A binder for this site on a PIN family toxin from an Anaerolineae bacterium has to suit two kinds of chemistry at once. The largely helical surface is rich in arginine and lysine, whose charged tips need water or polar partners, yet among them lie methionines and other nonpolar side chains that are better buried. The structures and binding effects described here are all model predictions, and experiments could show something different.

Target sequence: MPTAVIDLTEMVRMAMQGPKRSLLFKAWESRAFVWITSEKIVAEFIEVAHRPKLQRMIRPLVLDAVVEAIRINSRFVTPAAKFPPCRDPKDNIIIATAVAAQSDFIVTSDNDMLDDEALSLALSEYHIRAILPSEFLDLL

Starting binder, a 90-residue minibinder: GLFEEFDPELKEVLSKYDENDEDIKEFIENLTDSLEYKDASSEEELLELAEFAFYPEFKEKLEKKGYSEEEIKEIFRASAKFVFKKEGLI

Computed backbone of the complex, before any changes:
């Protein structure tokens, strides 16, 4: 069963779409993959999701349900102290979590992770692949 | 059904395409389900949020059907605007 860390942008998109409509959430709910995360990722997700602009499309009860599902059903790890850094430091927590868990994938739409050849090579030494959500869903 | 209630602006855009397209219907339903009715917002802000949430998937599905990016943007925006009006947000 594939293991994946999901980046914050995709978690926000998932909360905006809702559990009934998000293909990534539905795949996870059907147990097509193991969602790996950390308390730092979930805390930042909650903080971002409470920003006023995003609250217009993230229903509070949906957010609460998504967060509760993550806390109950995902695998939590402590982020690694050593990891290959991303050009954008906001993504370092995602990489550190994936390294700590030895996850198969990082699911992201961020070109700083997808198009950085040096980062991709470094991640491949950990057997980690950064992958678009649509490509990830096609593998399942 | 839902599509019998399309406003004239959306009907005009869809007259150039397949008005019964299931991916367009699905987007309209998904956007409707995701909206929160707390505050009025500008159409531009609402469109930005809808694009963030739904446009990547919508674009991919319609590209596979042979739509150009310009056609996809036109359909997306007209469909989103219809939803915003129907939900009383604009």
């Amino acid at each position: 069963m594939p293991t994946a860390v999901i980046d914050l942008t995709e978690m926000v998109r998932m909360a905006m779409q809702g559990p009934k409509r998000s293909l990534l959430f539905k795949a996870w709910e059907s147990r097509a993959f193991v969602w790996i995360t950390s308390e730092k990722i979930v805390a930042e997700f909650i903080e971002v999701a409470h920003r006023p602009k995003l609250q217009r499309m993230i229903r509070p009860l949906v957010l609460d349900a998504v967060v509760e599902a993550i806390r109950i059903n995902s695998r939590f790890v402590t982020p690694a102290a050593k990891f290959p850094p991303c050009r954008d430091p906001k993504d370092n927590i995602i990489i550190a979590t994936a390294v700590a868990a030895q996850s198969d994938f990082i699911v992201t739409s961020d070109n700083d992770m997808l198009d950085d050849e040096a980062l991709s090579l470094a991640l491949s030494e950990y057997h980690i692949r950064a992958i678009l959500p649509s490509e990830f869903l096609d593998l399942l | 059904g839902l599509f019998e209630e399309f406003d004239p602006e959306l009907k005009e855009v869809l007259s150039k395409y397949d008005e019964n397209d299931e991916d367009i219907k699905e987007f309209i339903e998904n956007l409707t389900d995701s909206l929160e009715y707390k505050d009025a917002s500008s159409e531009e802000e609402l469109l930005e949020l809808a694009e963030f949430a739904f446009y990547p998937e919508f674009k991919e599905k319609l590209e596979k059907k042979g739509y150009s990016e310009e056609e996809i943007k036109e359909i997306f925006r007209a469909s989103a605007k219809f939803v915003f009006k129907k939900e009383g947000l604009i």

Each variant is compared with the reference, the best design up to that point. Replacements are always in the binder, and the residues they contact belong to the target.

The first variant is Phe54→Glu + Glu57→Gln, both in helix 3. Phe54 rests against the target's Gln17 and Met57, while Glu57 only grazes Gln17 and Leu23. The pair is disfavored by the calculation, and no reliable pose emerges. A carboxylate is probably a poor cover for methionine, although the two replacements cannot be separated.

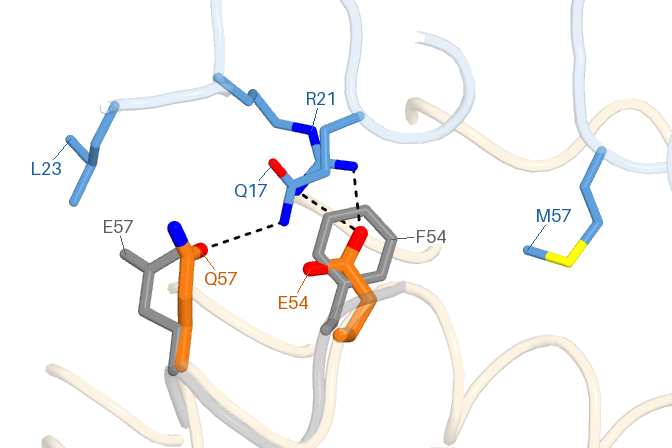
Phe54→Glu + Glu57→Gln near the target's Gln17, Arg21, Leu23 and Met57, with old side chains gray, new ones orange and target residues blue. Dashes in these pictures mark polar contacts in a single prediction; the text counts only contacts that most of the models share.

Glu60→Arg reverses a helix 3 charge that lies in marginal contact with the target's Ser134. Predicted affinity falls, and the binding mode becomes uncertain. So faint a contact does not explain the loss, though added positive charge may suit this basic site poorly.

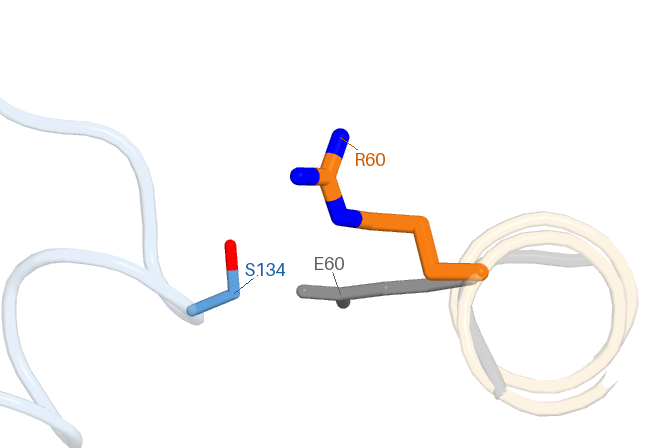
Glu60→Arg beside the target's Ser134, with the variant laid onto the reference's pose.

Phe54→Arg alters only the ring that lies on the target's Gln17 and Met57. This variant is a much poorer predicted binder and cannot be placed with confidence. The likely cause is the exchange of a nonpolar face for a flexible cation that is costly to bury.

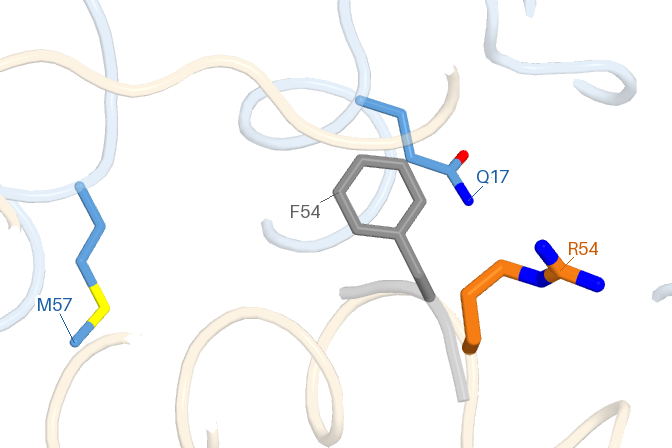
Phe54→Arg with the target's Gln17 and Met57.

Leu35→Gln changes a loop residue that packs against the target's Met57 and hydrogen bonds through the backbone to Arg59. The predicted effect is strongly negative, with no dependable pose. Glutamine could make the same backbone bond, so the fault probably lies in bringing a polar amide against methionine.

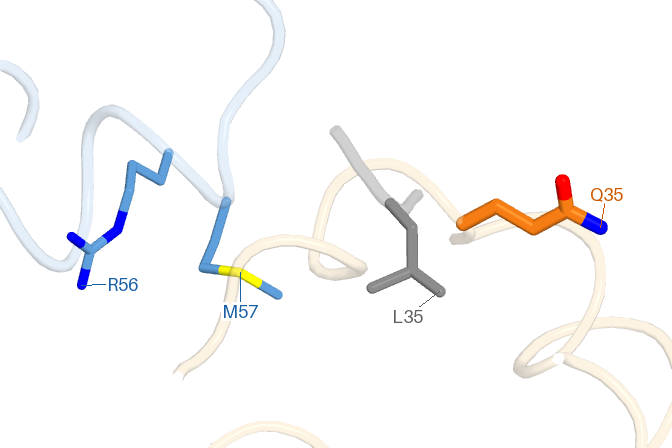
Leu35→Gln next to the target's Arg56 and Met57.

Phe52→Ile replaces a helix 3 ring that spans the target's Thr9, Val12, Arg13 and Met16, at a position with a backbone hydrogen bond to Arg13. The replacement is computed to be unfavorable and leaves the pose unresolved. Isoleucine is also hydrophobic, but it is presumably too short to cover this patch, and its branching near the backbone suits a helix less well.

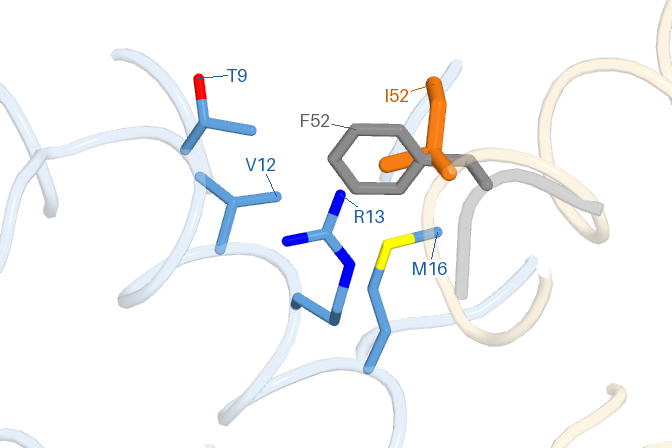
Phe52→Ile at the target's Thr9, Val12, Arg13 and Met16.

Asp33→Glu + Phe52→Ile combines that replacement with a longer acid in helix 2, where Asp33 forms a salt bridge with the target's Arg21 and a backbone hydrogen bond with Arg59. Predicted affinity falls sharply, again without a trustworthy pose. The loss exceeds that of Phe52→Ile alone, suggesting that reach matters at position 33 as well as charge.

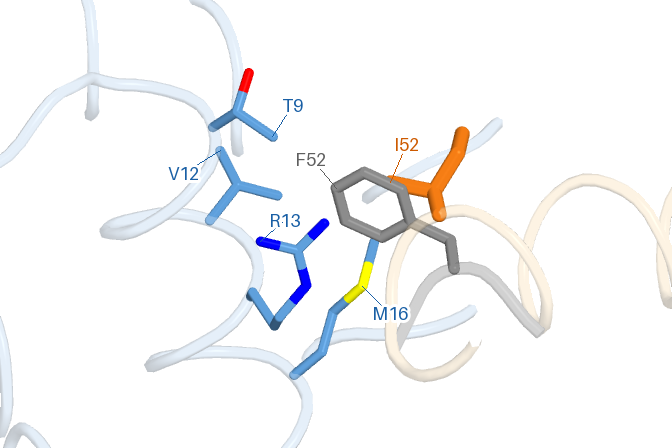
Phe52→Ile from the double variant, with the target's Thr9, Val12, Arg13 and Met16.

In Ser41→Thr + Phe54→Leu, the loop serine is hydrogen bonded to the target's Arg56, and the phenylalanine contacts Gln17 and Met57. The calculation strongly disfavors the pair and settles on no clear binding mode. Leucine may offer too little surface, or threonine's methyl may crowd the loop.

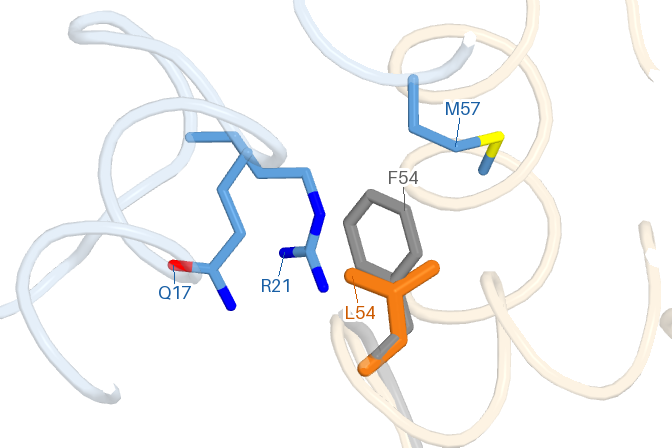
Phe54→Leu among the target's Gln17, Arg21 and Met57.

Glu36→Tyr + Glu74→Lys alters the loop and helix 4. Glu36 lies against the target's Arg56 and shares a backbone-to-backbone hydrogen bond with it, while Glu74 has no lasting contact. The variant is a better predicted binder and becomes the reference. Tyr36 retains the backbone bond and now packs against Arg59 and Pro60, while Lys74 remains out of contact. An aromatic ring suits both proline and the long arginine side chain, making tyrosine the likelier contributor, though it is not tested alone.

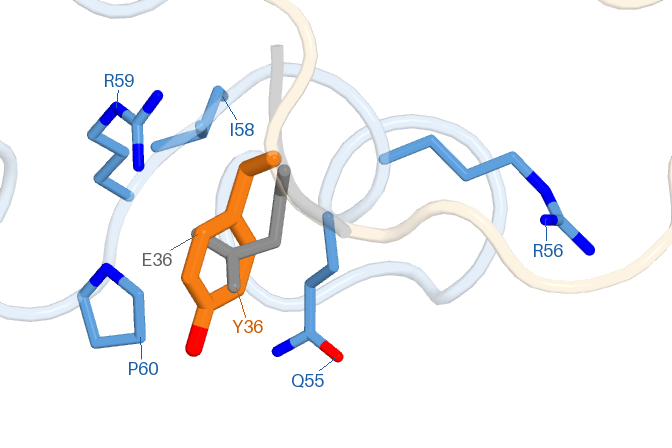
Glu36→Tyr along the target's Gln55, Arg56, Ile58, Arg59 and Pro60.

Phe6→Tyr + Ala53→Gly pairs a loop position lacking steady contacts with a helix 3 alanine that touches the target's Met16 and makes a backbone hydrogen bond to Gln17. Predicted affinity rises, and both replacements are carried forward. Tyr6 gains no partner, and Gly53 keeps only the hydrogen bond. The binder's Leu31 and Phe84 now reach the target's Met57 while Phe54 leaves it, and the binder's Asp39 forms a salt bridge with Arg56. Removing the methyl may let the surfaces settle differently, but its share of the gain is unknown.

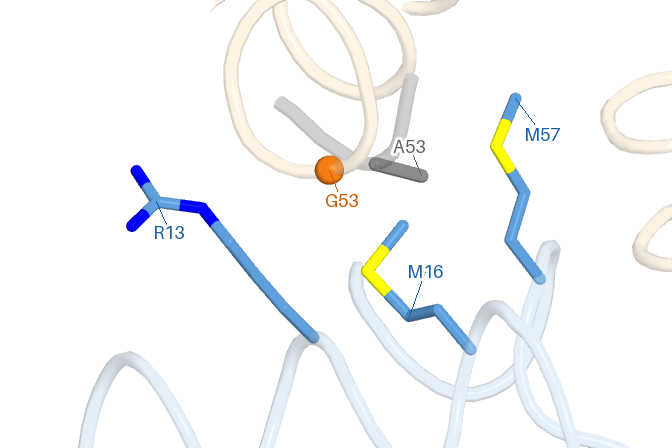
Ala53→Gly near the target's Arg13, Met16 and Met57.

Glu45→Ala + Glu57→Ile removes two helix 3 acids. In this reference, Glu45 brushes the target's Lys53 and Arg56, and Glu57 brushes Gln17 and Leu23. The pair is computed to be highly unfavorable and yields no credible pose. These light contacts hardly account for that, but weaker overall attraction to the basic surface might.

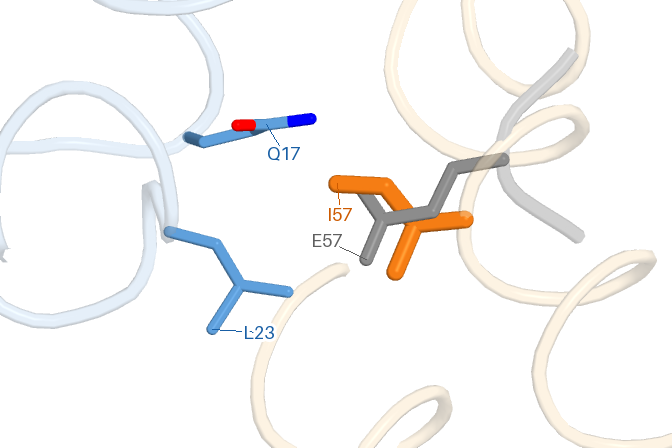
Glu57→Ile beside the target's Gln17 and Leu23.

Ala40→Lys lengthens a loop residue that has no consistent target contact. The predicted effect is strongly positive, and this variant becomes the reference. Lys40 itself only skims the target's Arg56, but its surroundings change. The binder's Asp39 and Ser41 lose their salt bridge and hydrogen bond to Arg56, while its Tyr37 gains a backbone hydrogen bond there. The binder's Ser34 also meets the target's Met57, and Phe54 meets Met16. The benefit is probably indirect, perhaps through a reshaped loop.

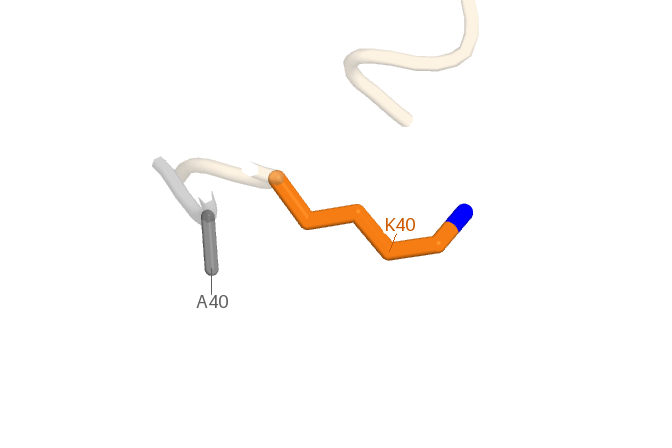
Ala40→Lys, with no target residue close enough to be drawn.

Asp33→Tyr + Phe54→Trp replaces the acid paired with the target's Arg21 and the ring now lying on Met16 and Gln17. The result is a far poorer predicted binder. Tyr33 keeps the backbone bond to Arg59 but merely packs against Arg21, and Trp54 contacts Gln17 and Arg21 instead of Met16 and Gln17. Losing the salt bridge and uncovering methionine could both contribute.

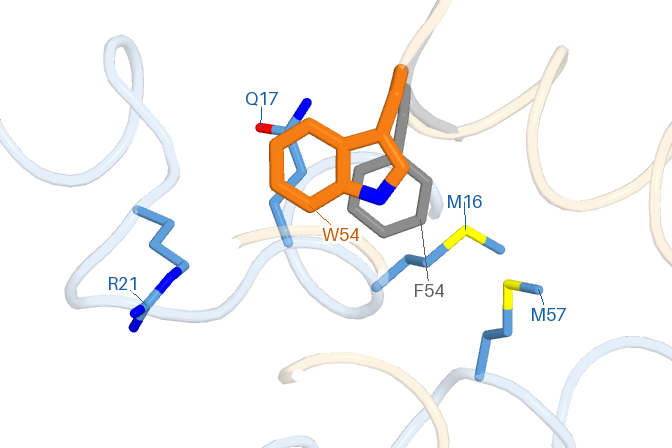
Phe54→Trp with the target's Met16, Gln17, Arg21 and Met57.

Glu26→Arg + Glu29→Phe changes two helix 2 acids at the fringe of the target's Arg21. Predicted affinity drops steeply. Arg26 has no stable partner and Phe29 remains a glancing contact. Farther away, the binder's Leu49 loses its packing on Met16 and Phe52 its packing on Arg13. Less negative charge near Arg21 may weaken attraction and shift the binder.

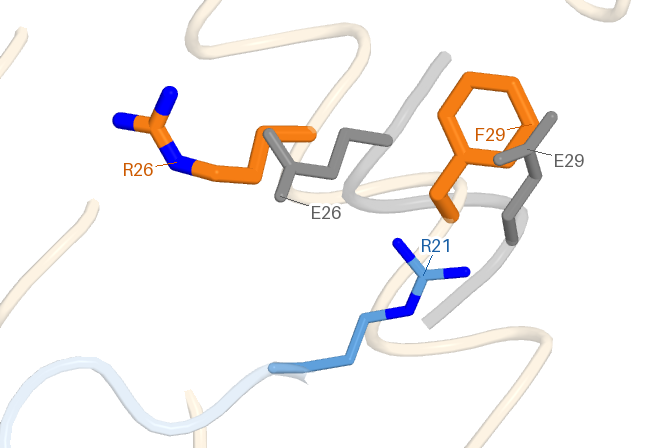
Glu26→Arg + Glu29→Phe near the target's Arg21.

In Leu31→Tyr + Tyr36→Val, the helix 2 leucine sits on the target's Met57, and the loop tyrosine covers Arg59 and Pro60. This combination is heavily disfavored by the calculation. Tyr31 still touches Met57, while Val36 keeps the backbone bond to Arg56 and contacts Arg56 through Arg59, but not Pro60. The binder's Leu35 also loses its backbone bond to Arg59. Either the smaller valine or the bulkier Tyr31 could be displacing the loop.

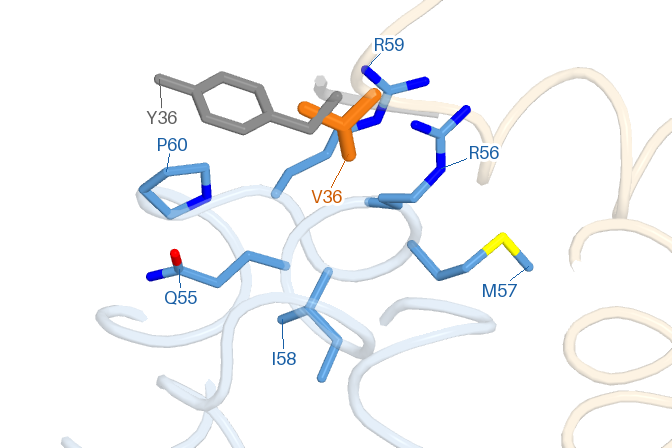
Tyr36→Val along the target's stretch from Gln55 to Pro60.

Lys25→Glu reverses a helix 2 charge with no persistent target contact. Predicted affinity is essentially unchanged, and the reference stays. Glu25 finds no partner either, suggesting that extra negative charge does little away from the interface.

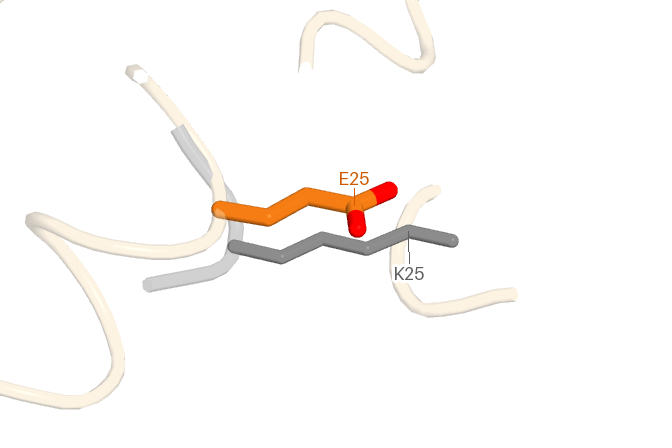
Lys25→Glu, with no target residue within drawing range.

Glu45→Asp shortens an acid that now just reaches the target's Lys53. The predicted effect is neutral, so the replacement is not retained. Asp45 has no steady contact, which suggests that the touch on Lys53 is dispensable when the charge is preserved.

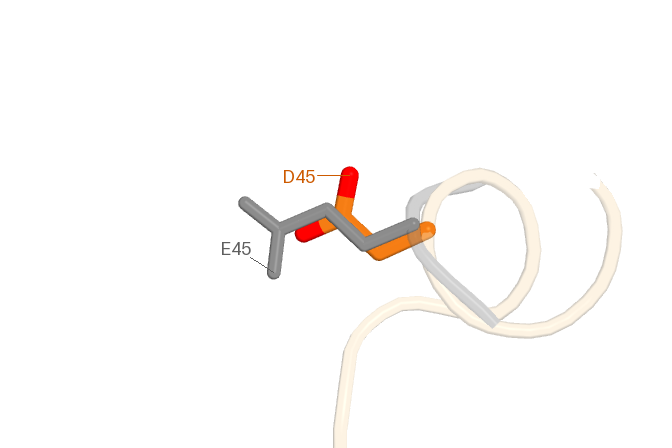
Glu45→Asp, with no target residue near enough to show.

The best design overall carries Phe6→Tyr + Glu36→Tyr + Ala40→Lys + Ala53→Gly + Glu74→Lys. It is a much better predicted binder than the starting design, and its interface is modelled with confidence.

Final binder: GLFEEYDPELKEVLSKYDENDEDIKEFIENLTDSLYYKDKSSEEELLELAEFGFYPEFKEKLEKKGYSEEEIKKIFRASAKFVFKKEGLI

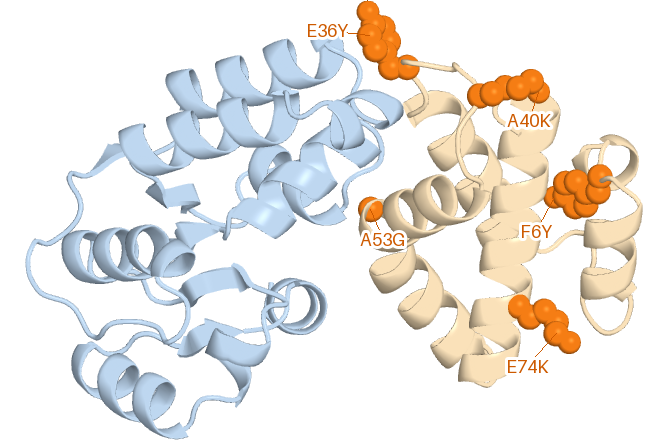
The final complex, with the target pale blue, the binder pale orange and side chains that differ from the start as orange spheres.

For this target, the predictions favor nonpolar cover over the methionines, with acids beside the basic residues. The binder's Phe52 spans the target's Thr9, Val12, Arg13 and Met16, its Phe54 covers Met16 and Gln17, and its leucines at 31, 35 and 49 gather on the target's Met57. The binder's Asp33 and Glu48 supply salt bridges to Arg21 and Lys53. The binder's loop follows the target's Arg56 to Pro60 through backbone hydrogen bonds, and the best design has an aromatic ring at 36 and lysine at 40. Glycine at binder position 53 is also favored, though it and Tyr36 each arrive with a second replacement.

The calculations argue against a polar side chain at binder position 35, isoleucine at 52, and arginine at 54 or 60. With less certainty, because the evidence comes from paired replacements, they also argue against any other departure from Phe54 tried here, against replacing Asp33, and against stripping the peripheral acids at 26, 29, 45 and 57.